Student: The target is a putative ATP-dependent zinc protease domain-containing protein from Gammaproteobacteria, possibly just one domain of it.

Target sequence: MPIRHVLATALATCLLAGAASADDDRPTWGWVEKATIEPWGVEVKAKLDSGALTSSMQAEHIEEFERDGEDWVRFEVEVEDEATGEVVARQFERKVYRRLILTGAGGKDRRPAVMMTICMGDTRYQEQFSLEDRDDMNYPVLLGRRTIQSLGYLDVTKTFLHDPDCDDDSPLRRHEDKEYDEDIGI

The 66-residue starting minibinder: EPPEIEAIMIDGEIVFVIDDSITDPAAAREVLRRARRYLERQGVSEEEIRRHMRNLRDVLEENLRR

Co-folded model of the target and the binder:
């Protein structure tokens, strides 16, 4: 009876090797999902728009102004509430986070971006949103790659995989907590 | 760090989206380099590339003067 036979039965160590698949817990999202705009709580359709980098929000009456030496923007968000089917609207005032220039062969445009919080699944996401009057009631929220980076994986064959279910204790993922990725743009 | 730049399609036309705060010449040159590379990858004509690059350069020069 060799002592080596007893030592060879310590194979239990090998059975633990398969448990180290960390970081695969990120959810999969469809190319359209429901989100709530916080703290308002209205439920909207959000399109996961991987062709864009910066998220955008449909807004009307976009008016920039100065308050206490800082740049601010006032805007109205008018959407169909997915929970009720009713068209509702709310005015917001936010600091201008930054400004974007859109330039093509035919001209240029400038748009303010603000920080907004949305709920998707069980998590709150603080993200920058450019403000744009697209007159688009179907997808008032477009989520670019910078937001999708925080959400998880995109399944282009699916829709509405998650319902928003947040409260004041839900996790908050902040824009400033993201790691820089030089390849996320072009 | 390099400036972020994105490209989107609006009505079949390539549109570049850049940060309005670019005031550093090295950052502006990097934006121009990435935009040209992107256009070349899309297979657009050299004439179209020159139009896009001229417009983008004009915007960046305006920002550098601020």
């Amino acid at each position: 009876m060799p002592i080596r036979h007893v030592l060879a039965t310590a194979l239990a160590t090998c059975l633990l090797a398969g448990a180290a698949s960390a970081d695969d817990d990120r959810p999969t999202w469809g190319w359209v999902e429901k989100a709530t705009i916080e703290p308002w709580g209205v439920e909207v359709k959000a399109k996961l728009d991987s062709g864009a980098l910066t998220s955008s929000m449909q807004a009307e009456h976009i008016e920039e102004f100065e308050r206490d030496g800082e740049d601010w923007v006032r805007f109205e968000v008018e959407v169909e509430d997915e929970a009720t089917g009713e068209v509702v609207a709310r005015q917001f005032e936010r600091k201008v986070y930054r400004r974007l220039i859109l330039t093509g062969a035919g001209g240029k445009d400038r748009r303010p971006a603000v920080m907004m919080t949305i709920c998707m699944g069980d998590t709150r996401y603080q993200e920058q949103f450019s403000l744009e009057d697209r007159d688009d009631m179907n997808y008032p929220v477009l989520l670019g790659r910078r937001t999708i980076q925080s959400l998880g994986y995109l399944d282009v064959t699916k829709t509405f995989l998650h319902d928003p279910d947040c409260d004041d204790d839900s996790p908050l993922r902040r824009h400033e907590d993201k790691e820089y990725d030089e390849d996320i743009g072009i | 760090e390099p400036p972020e730049i994105e490209a989107i399609m609006i009505d079949g036309e390539i549109v570049f989206v850049i940060d309005d705060s670019i005031t550093d010449p090295a950052a502006a040159r990097e934006v121009l380099r990435r935009a040209r590379r992107y256009l070349e990858r899309q297979g657009v004509s050299e004439e179209e590339i020159r139009r896009h690059m001229r417009n983008l350069r004009d915007v960046l020069e305006e920002n550098l003067r601020r």

Where does it sit?

Tutor: Along the target's strand from Arg98 to Thr103, reaching the loop around Leu53, the helical Arg146 and the tail ending at Ile186. All structures and binding effects here are computed predictions, not measurements.

Student: Would the binder mutations Glu6Trp, Tyr38Leu and Glu62Tyr strengthen its grip?

Tutor: No, the predicted grip is far weaker, with no reliable placement. In the parent sequence, our best so far, Glu6 hydrogen-bonds to the target's Leu53 and Thr54 backbone, Tyr38 rests against its Ile186, and Glu62 pairs with its Lys108. Any of these could matter.

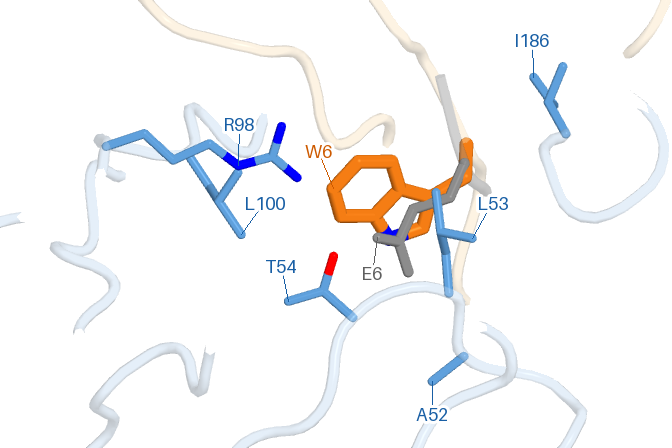
Glu6Trp near target Ala52, Leu53 and Thr54, with the old side chain gray, the new orange and target residues blue. These views use one predicted model apiece and draw its polar contacts as dashes; a bond that most other predictions lack is treated as absent in the text.

Student: Tighter or looser after Glu13Asp, Asp20Glu and Thr23Arg?

Tutor: Neither, in the prediction, so the parent stays. Glu20 preserves Asp20's backbone bond to target Arg99 and salt bridge to Arg110, so either acid seems to fit. Position 13 only grazes the target, and 23 makes no lasting contact.

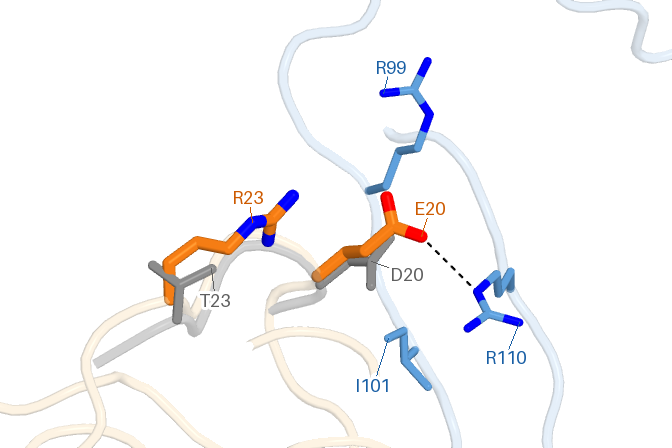
Asp20Glu and Thr23Arg, with target Arg99, Ile101 and Arg110.

Student: Is binding impaired by Glu6Leu, Ile8Val and Phe16Val?

Tutor: Yes, severely in the model, which finds no convincing arrangement. Leucine cannot make Glu6's side-chain hydrogen bonds, while the valines shrink residues that lay against target Ala52 and Ile186.

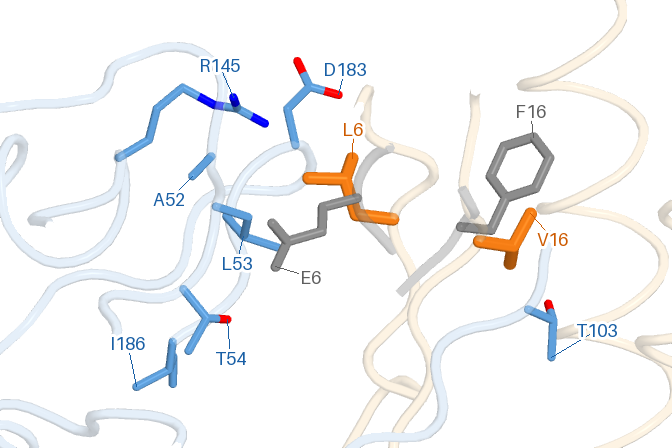
Glu6Leu and Phe16Val near target Leu53, Thr103 and Ile186.

Student: What is the net effect of Pro2Arg, Asp20Glu and Asn55Gln?

Tutor: A predicted gain, making this the parent sequence. Position 2 moves from target Tyr180 to Glu182, where a positive charge plausibly suits the acidic tail. Glu20 keeps the old contacts, and Gln55 bonds to the target's Gly104 backbone but no longer Ala105. No single mutation can claim the credit.

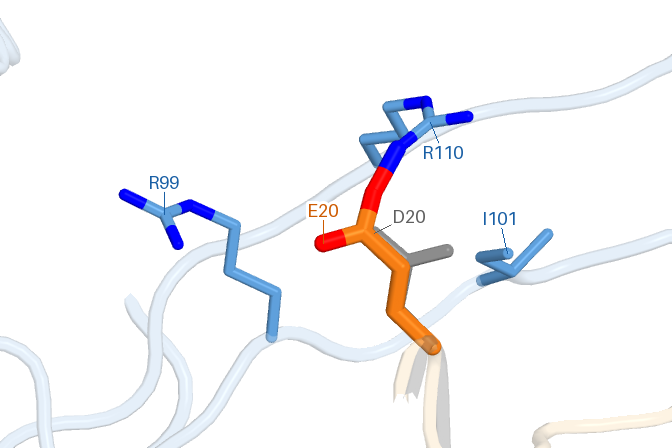
Asp20Glu beside target Arg99, Ile101 and Arg110.

Student: What are Ile5Leu, Val31Ile and Arg51Ala likely to do?

Tutor: Likely enhance binding, so all are carried forward. Leu5 retains the backbone bond and packing with target Ile186, position 31 stays off the interface, and 51 still skims Ala105. Binder His52 settles against target Gly104 and Ala105, but some hydrogen bonds disappear elsewhere, so the contacts don't clearly explain the gain.

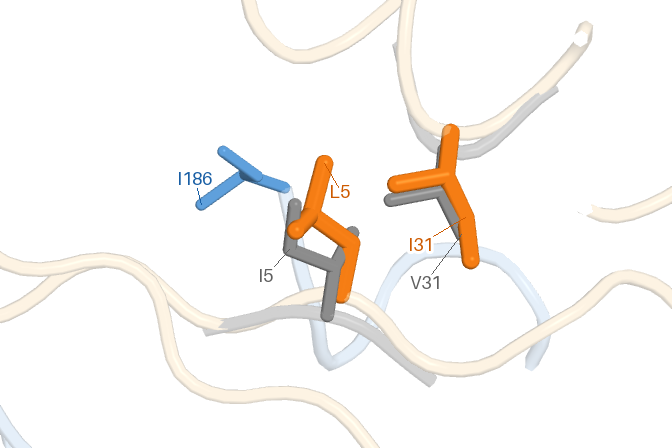
Ile5Leu and Val31Ile, with target Ile186.

Student: Would Glu4Leu, Ile10Val and Asp19Val strengthen the grip?

Tutor: No, the modelled grip weakens greatly. Leu4 still touches target Leu53 but loses Glu4's salt bridges to Arg98 and Arg146. Val19 also gives up a bridge to Arg98, and Val10 loses a faint touch on Leu102. Leaving those arginines unpartnered is probably costly.

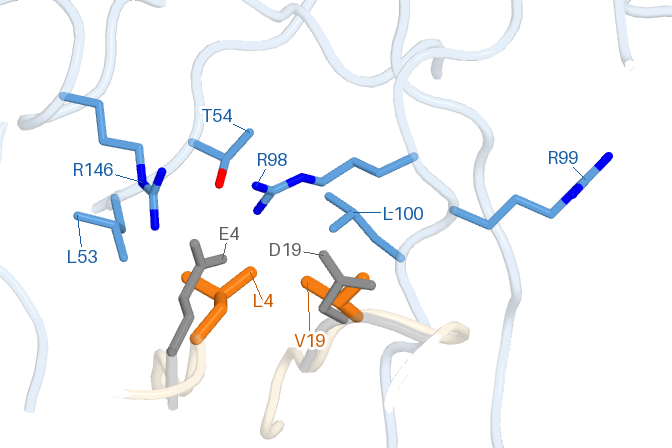
Glu4Leu and Asp19Val near target Leu53, Arg98 and Arg146.

Student: Tighter or looser after Glu1Asp, Leu5Met and Ile8Leu?

Tutor: Looser, by prediction. Met5 keeps the contacts with target Ile186, Leu8 still meets Ala52, and position 1 remains free. The contacts offer no clear reason.

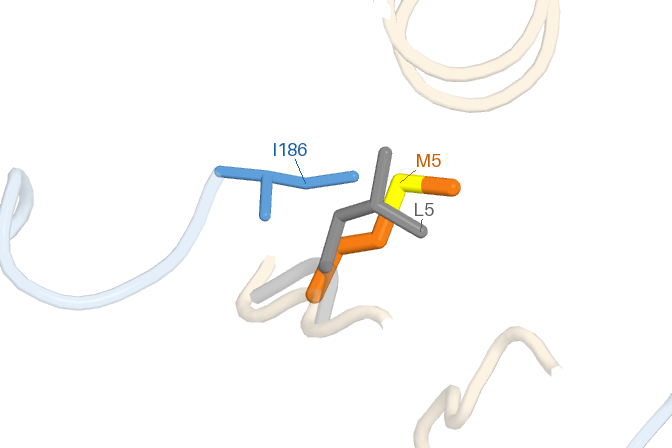
Leu5Met beside target Ile186.

Student: Is binding impaired by Val17Leu, Glu20His and Arg34Lys?

Tutor: Yes, predicted binding drops sharply. His20 replaces the salt bridge to target Arg110 with a hydrogen bond, presumably a poorer match for a positive charge. Leu17 keeps target Leu102 but loses Leu100, and Lys34 no longer brushes Ile186.

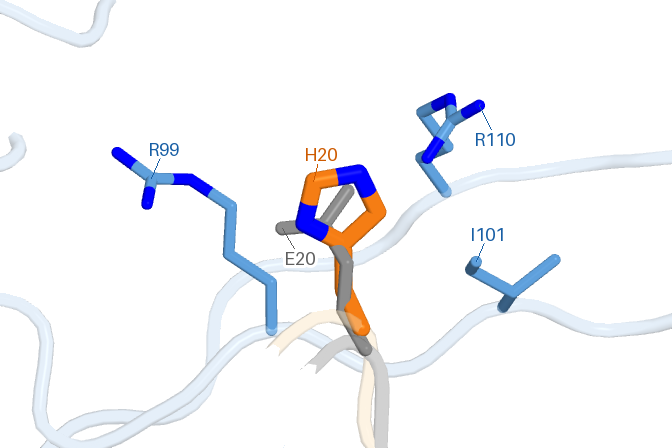
Glu20His beside target Arg99, Ile101 and Arg110.

Student: What is the net effect of Glu1Leu, Glu13Ile and Ile18Pro?

Tutor: A large computed loss, with no trustworthy bound structure. Positions 1 and 13 had no stable contacts, but Ile18 pairs backbone to backbone with target Ile101. Proline lacks the amide hydrogen used in strand pairing, making it the main suspect.

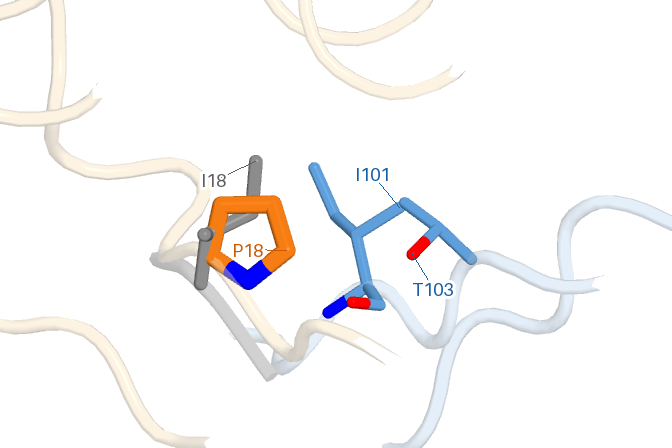
Ile18Pro near target Ile101 and Thr103.

Student: What are Glu4Asp, Glu6Arg and Arg66Pro likely to do?

Tutor: Likely diminish binding greatly, and the placement becomes uncertain. Aspartate may be too short for Glu4's bridges to target Arg98 and Arg146, while Arg6 reverses the charge beside the Leu53 backbone. Arg66 had no regular contact.

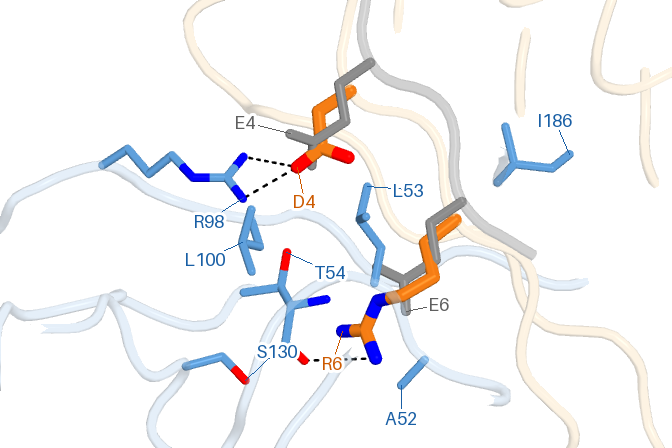
Glu6Arg and Glu4Asp near target Leu53, Thr54 and Arg98.

Student: Would Glu6Ile, Val15Leu and Ile18Gln strengthen the grip?

Tutor: No, it is predicted to weaken greatly, without a dependable docking position. Ile6 cannot hydrogen-bond through its side chain, Leu15 adds bulk where valine met target Leu102, and Gln18 may suit the strand pairing with Ile101 less well.

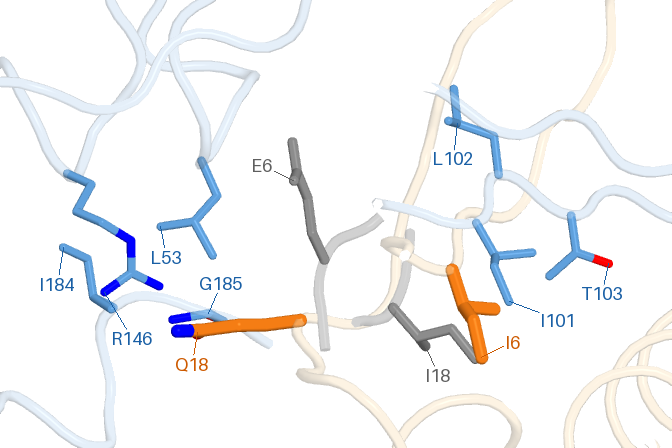
Glu6Ile and Ile18Gln laid onto the parent's pose, near target Leu53 and Ile101.

Student: Tighter or looser after Glu13Val, Arg34Asp and Arg37Lys?

Tutor: Looser, in the model. Positions 13 and 37 stay clear of the target, and 34 still grazes its Ile186. Asp34 might repel that residue's terminal carboxylate, but the contacts don't establish a cause.

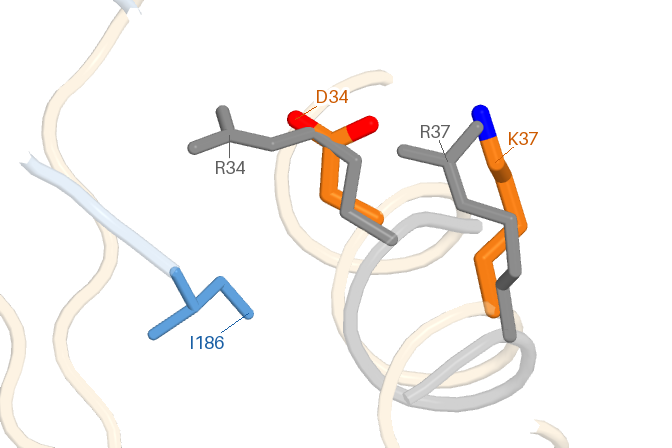
Arg34Asp and Arg37Lys, with target Ile186.

Student: Is binding impaired by Glu4Ile, Phe16His and Tyr38Met?

Tutor: Yes, heavily, according to the prediction, and no credible complex emerges. Isoleucine cannot form Glu4's salt bridges, and the other mutations replace aromatic residues that cushioned target Ile186.

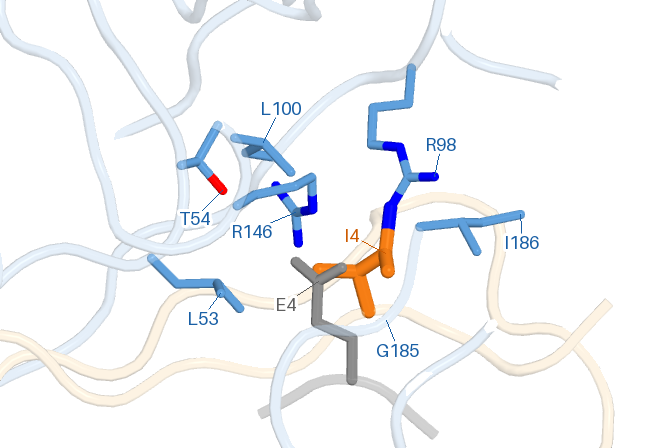
Glu4Ile near target Leu53, Arg98 and Arg146.

Student: What is the net effect of Val17Ile, Arg34Ile and His52Phe?

Tutor: A predicted loss. Ile17 keeps target Leu100 and Leu102, and Ile34 leans more firmly on Ile186, while Phe52 keeps Gly104 but loses Ala105. The cause is unclear, but extra hydrophobic bulk is no guarantee of improvement.

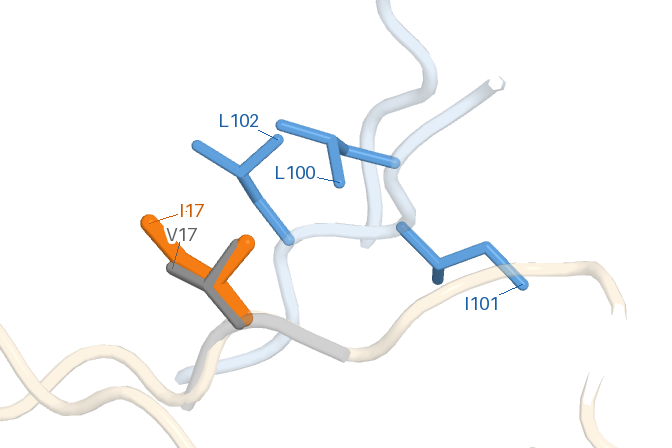
Val17Ile beside target Leu100, Ile101 and Leu102.

Student: What are Ile10Arg, Asp19Pro and Leu64Ala likely to do?

Tutor: Likely enhance binding, and this becomes the parent sequence. Position 10, which only brushed target Leu102, now forms a salt bridge with Glu132, despite lying near the like-charged Arg111. Pro19 surrenders the bridge to Arg98, but binder Glu20 gains one to Arg99. Position 64 remains off the interface. The new charge pairs may outweigh what is lost.

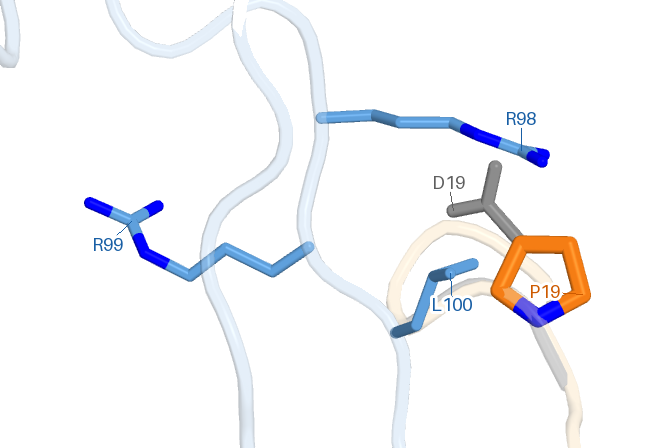
Asp19Pro beside target Arg98, Arg99 and Leu100.

Student: Would Glu4Gln, Val15Thr and Tyr38Phe strengthen the grip?

Tutor: No, the computed grip is much weaker. Gln4 offers target Arg98 and Arg146 hydrogen bonds in place of salt bridges, suggesting that the charge itself matters. Thr15 and Phe38 keep their partners, Leu102 and Ile186, but binder Arg10 loses its bridge to Glu132.

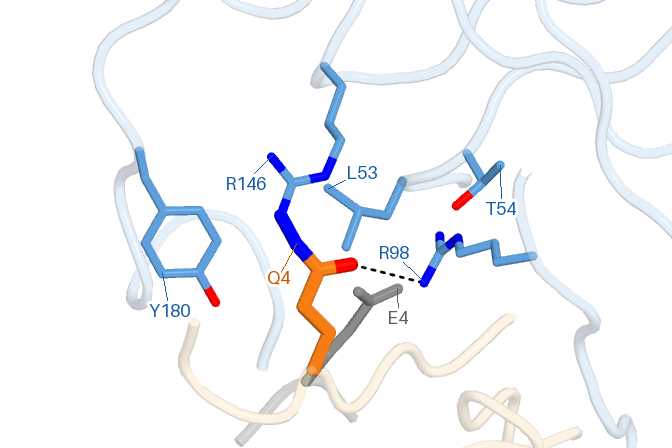
Glu4Gln near target Arg98, Arg146 and Tyr180.

Student: Tighter or looser after Glu4Lys, Glu6Gln and Ala51His?

Tutor: Far looser in the prediction, with the binding position unresolved. Lys4 would probably repel the arginines that Glu4 paired with, Gln6 removes the charge by target Leu53, and His51 enlarges a residue lying against Ala105.

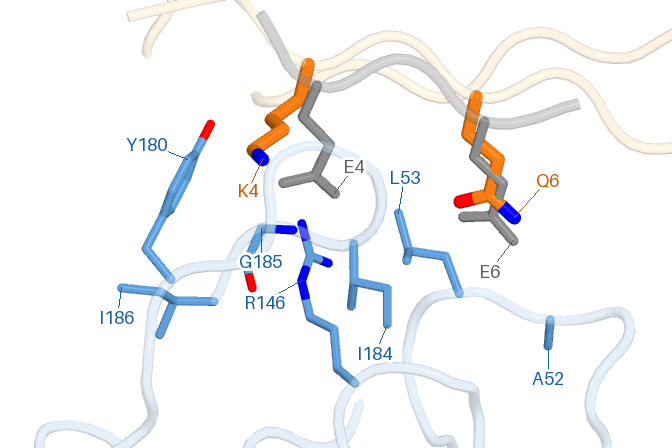
Glu4Lys and Glu6Gln near target Leu53 and Arg146.

Student: Which design comes out best?

Tutor: The one carrying Pro2Arg, Ile5Leu, Ile10Arg, Asp19Pro, Asp20Glu, Val31Ile, Arg51Ala, Asn55Gln and Leu64Ala. It is predicted to bind far better than the start, with a confidently modelled interface.

Its sequence: ERPELEAIMRDGEIVFVIPESITDPAAAREILRRARRYLERQGVSEEEIRAHMRQLRDVLEENARR

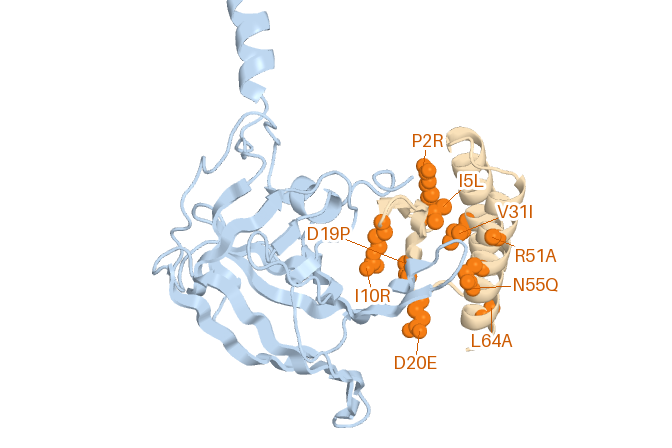
The final complex, target pale blue and binder pale orange, with side chains that differ from the start as orange spheres.

Student: So what does this target want from a binder?

Tutor: The predictions favor glutamate at binder position 4, facing target Arg98 and Arg146, and at 6, against the Leu53 backbone. Every variant replacing either fares far worse, though always alongside other mutations.

They also favor backbone pairing from binder Phe16, Ile18 and Glu20 to target Thr103, Ile101 and Arg99, with valines at 15 and 17 covering the target's leucines and an acid at 20 facing Arg110. Binder Leu5 and Tyr38 supply hydrophobic contact with target Ile186, and small Ala51 sits with His52 against the loop at Ala105. Arginines at 2 and 10 appear to suit the target's Asp183 and Glu132.

The models argue against removing the charges at 4, 6 and 20, enlarging Val17, or putting proline within the paired strand at 18, although it is accommodated just beside it at 19.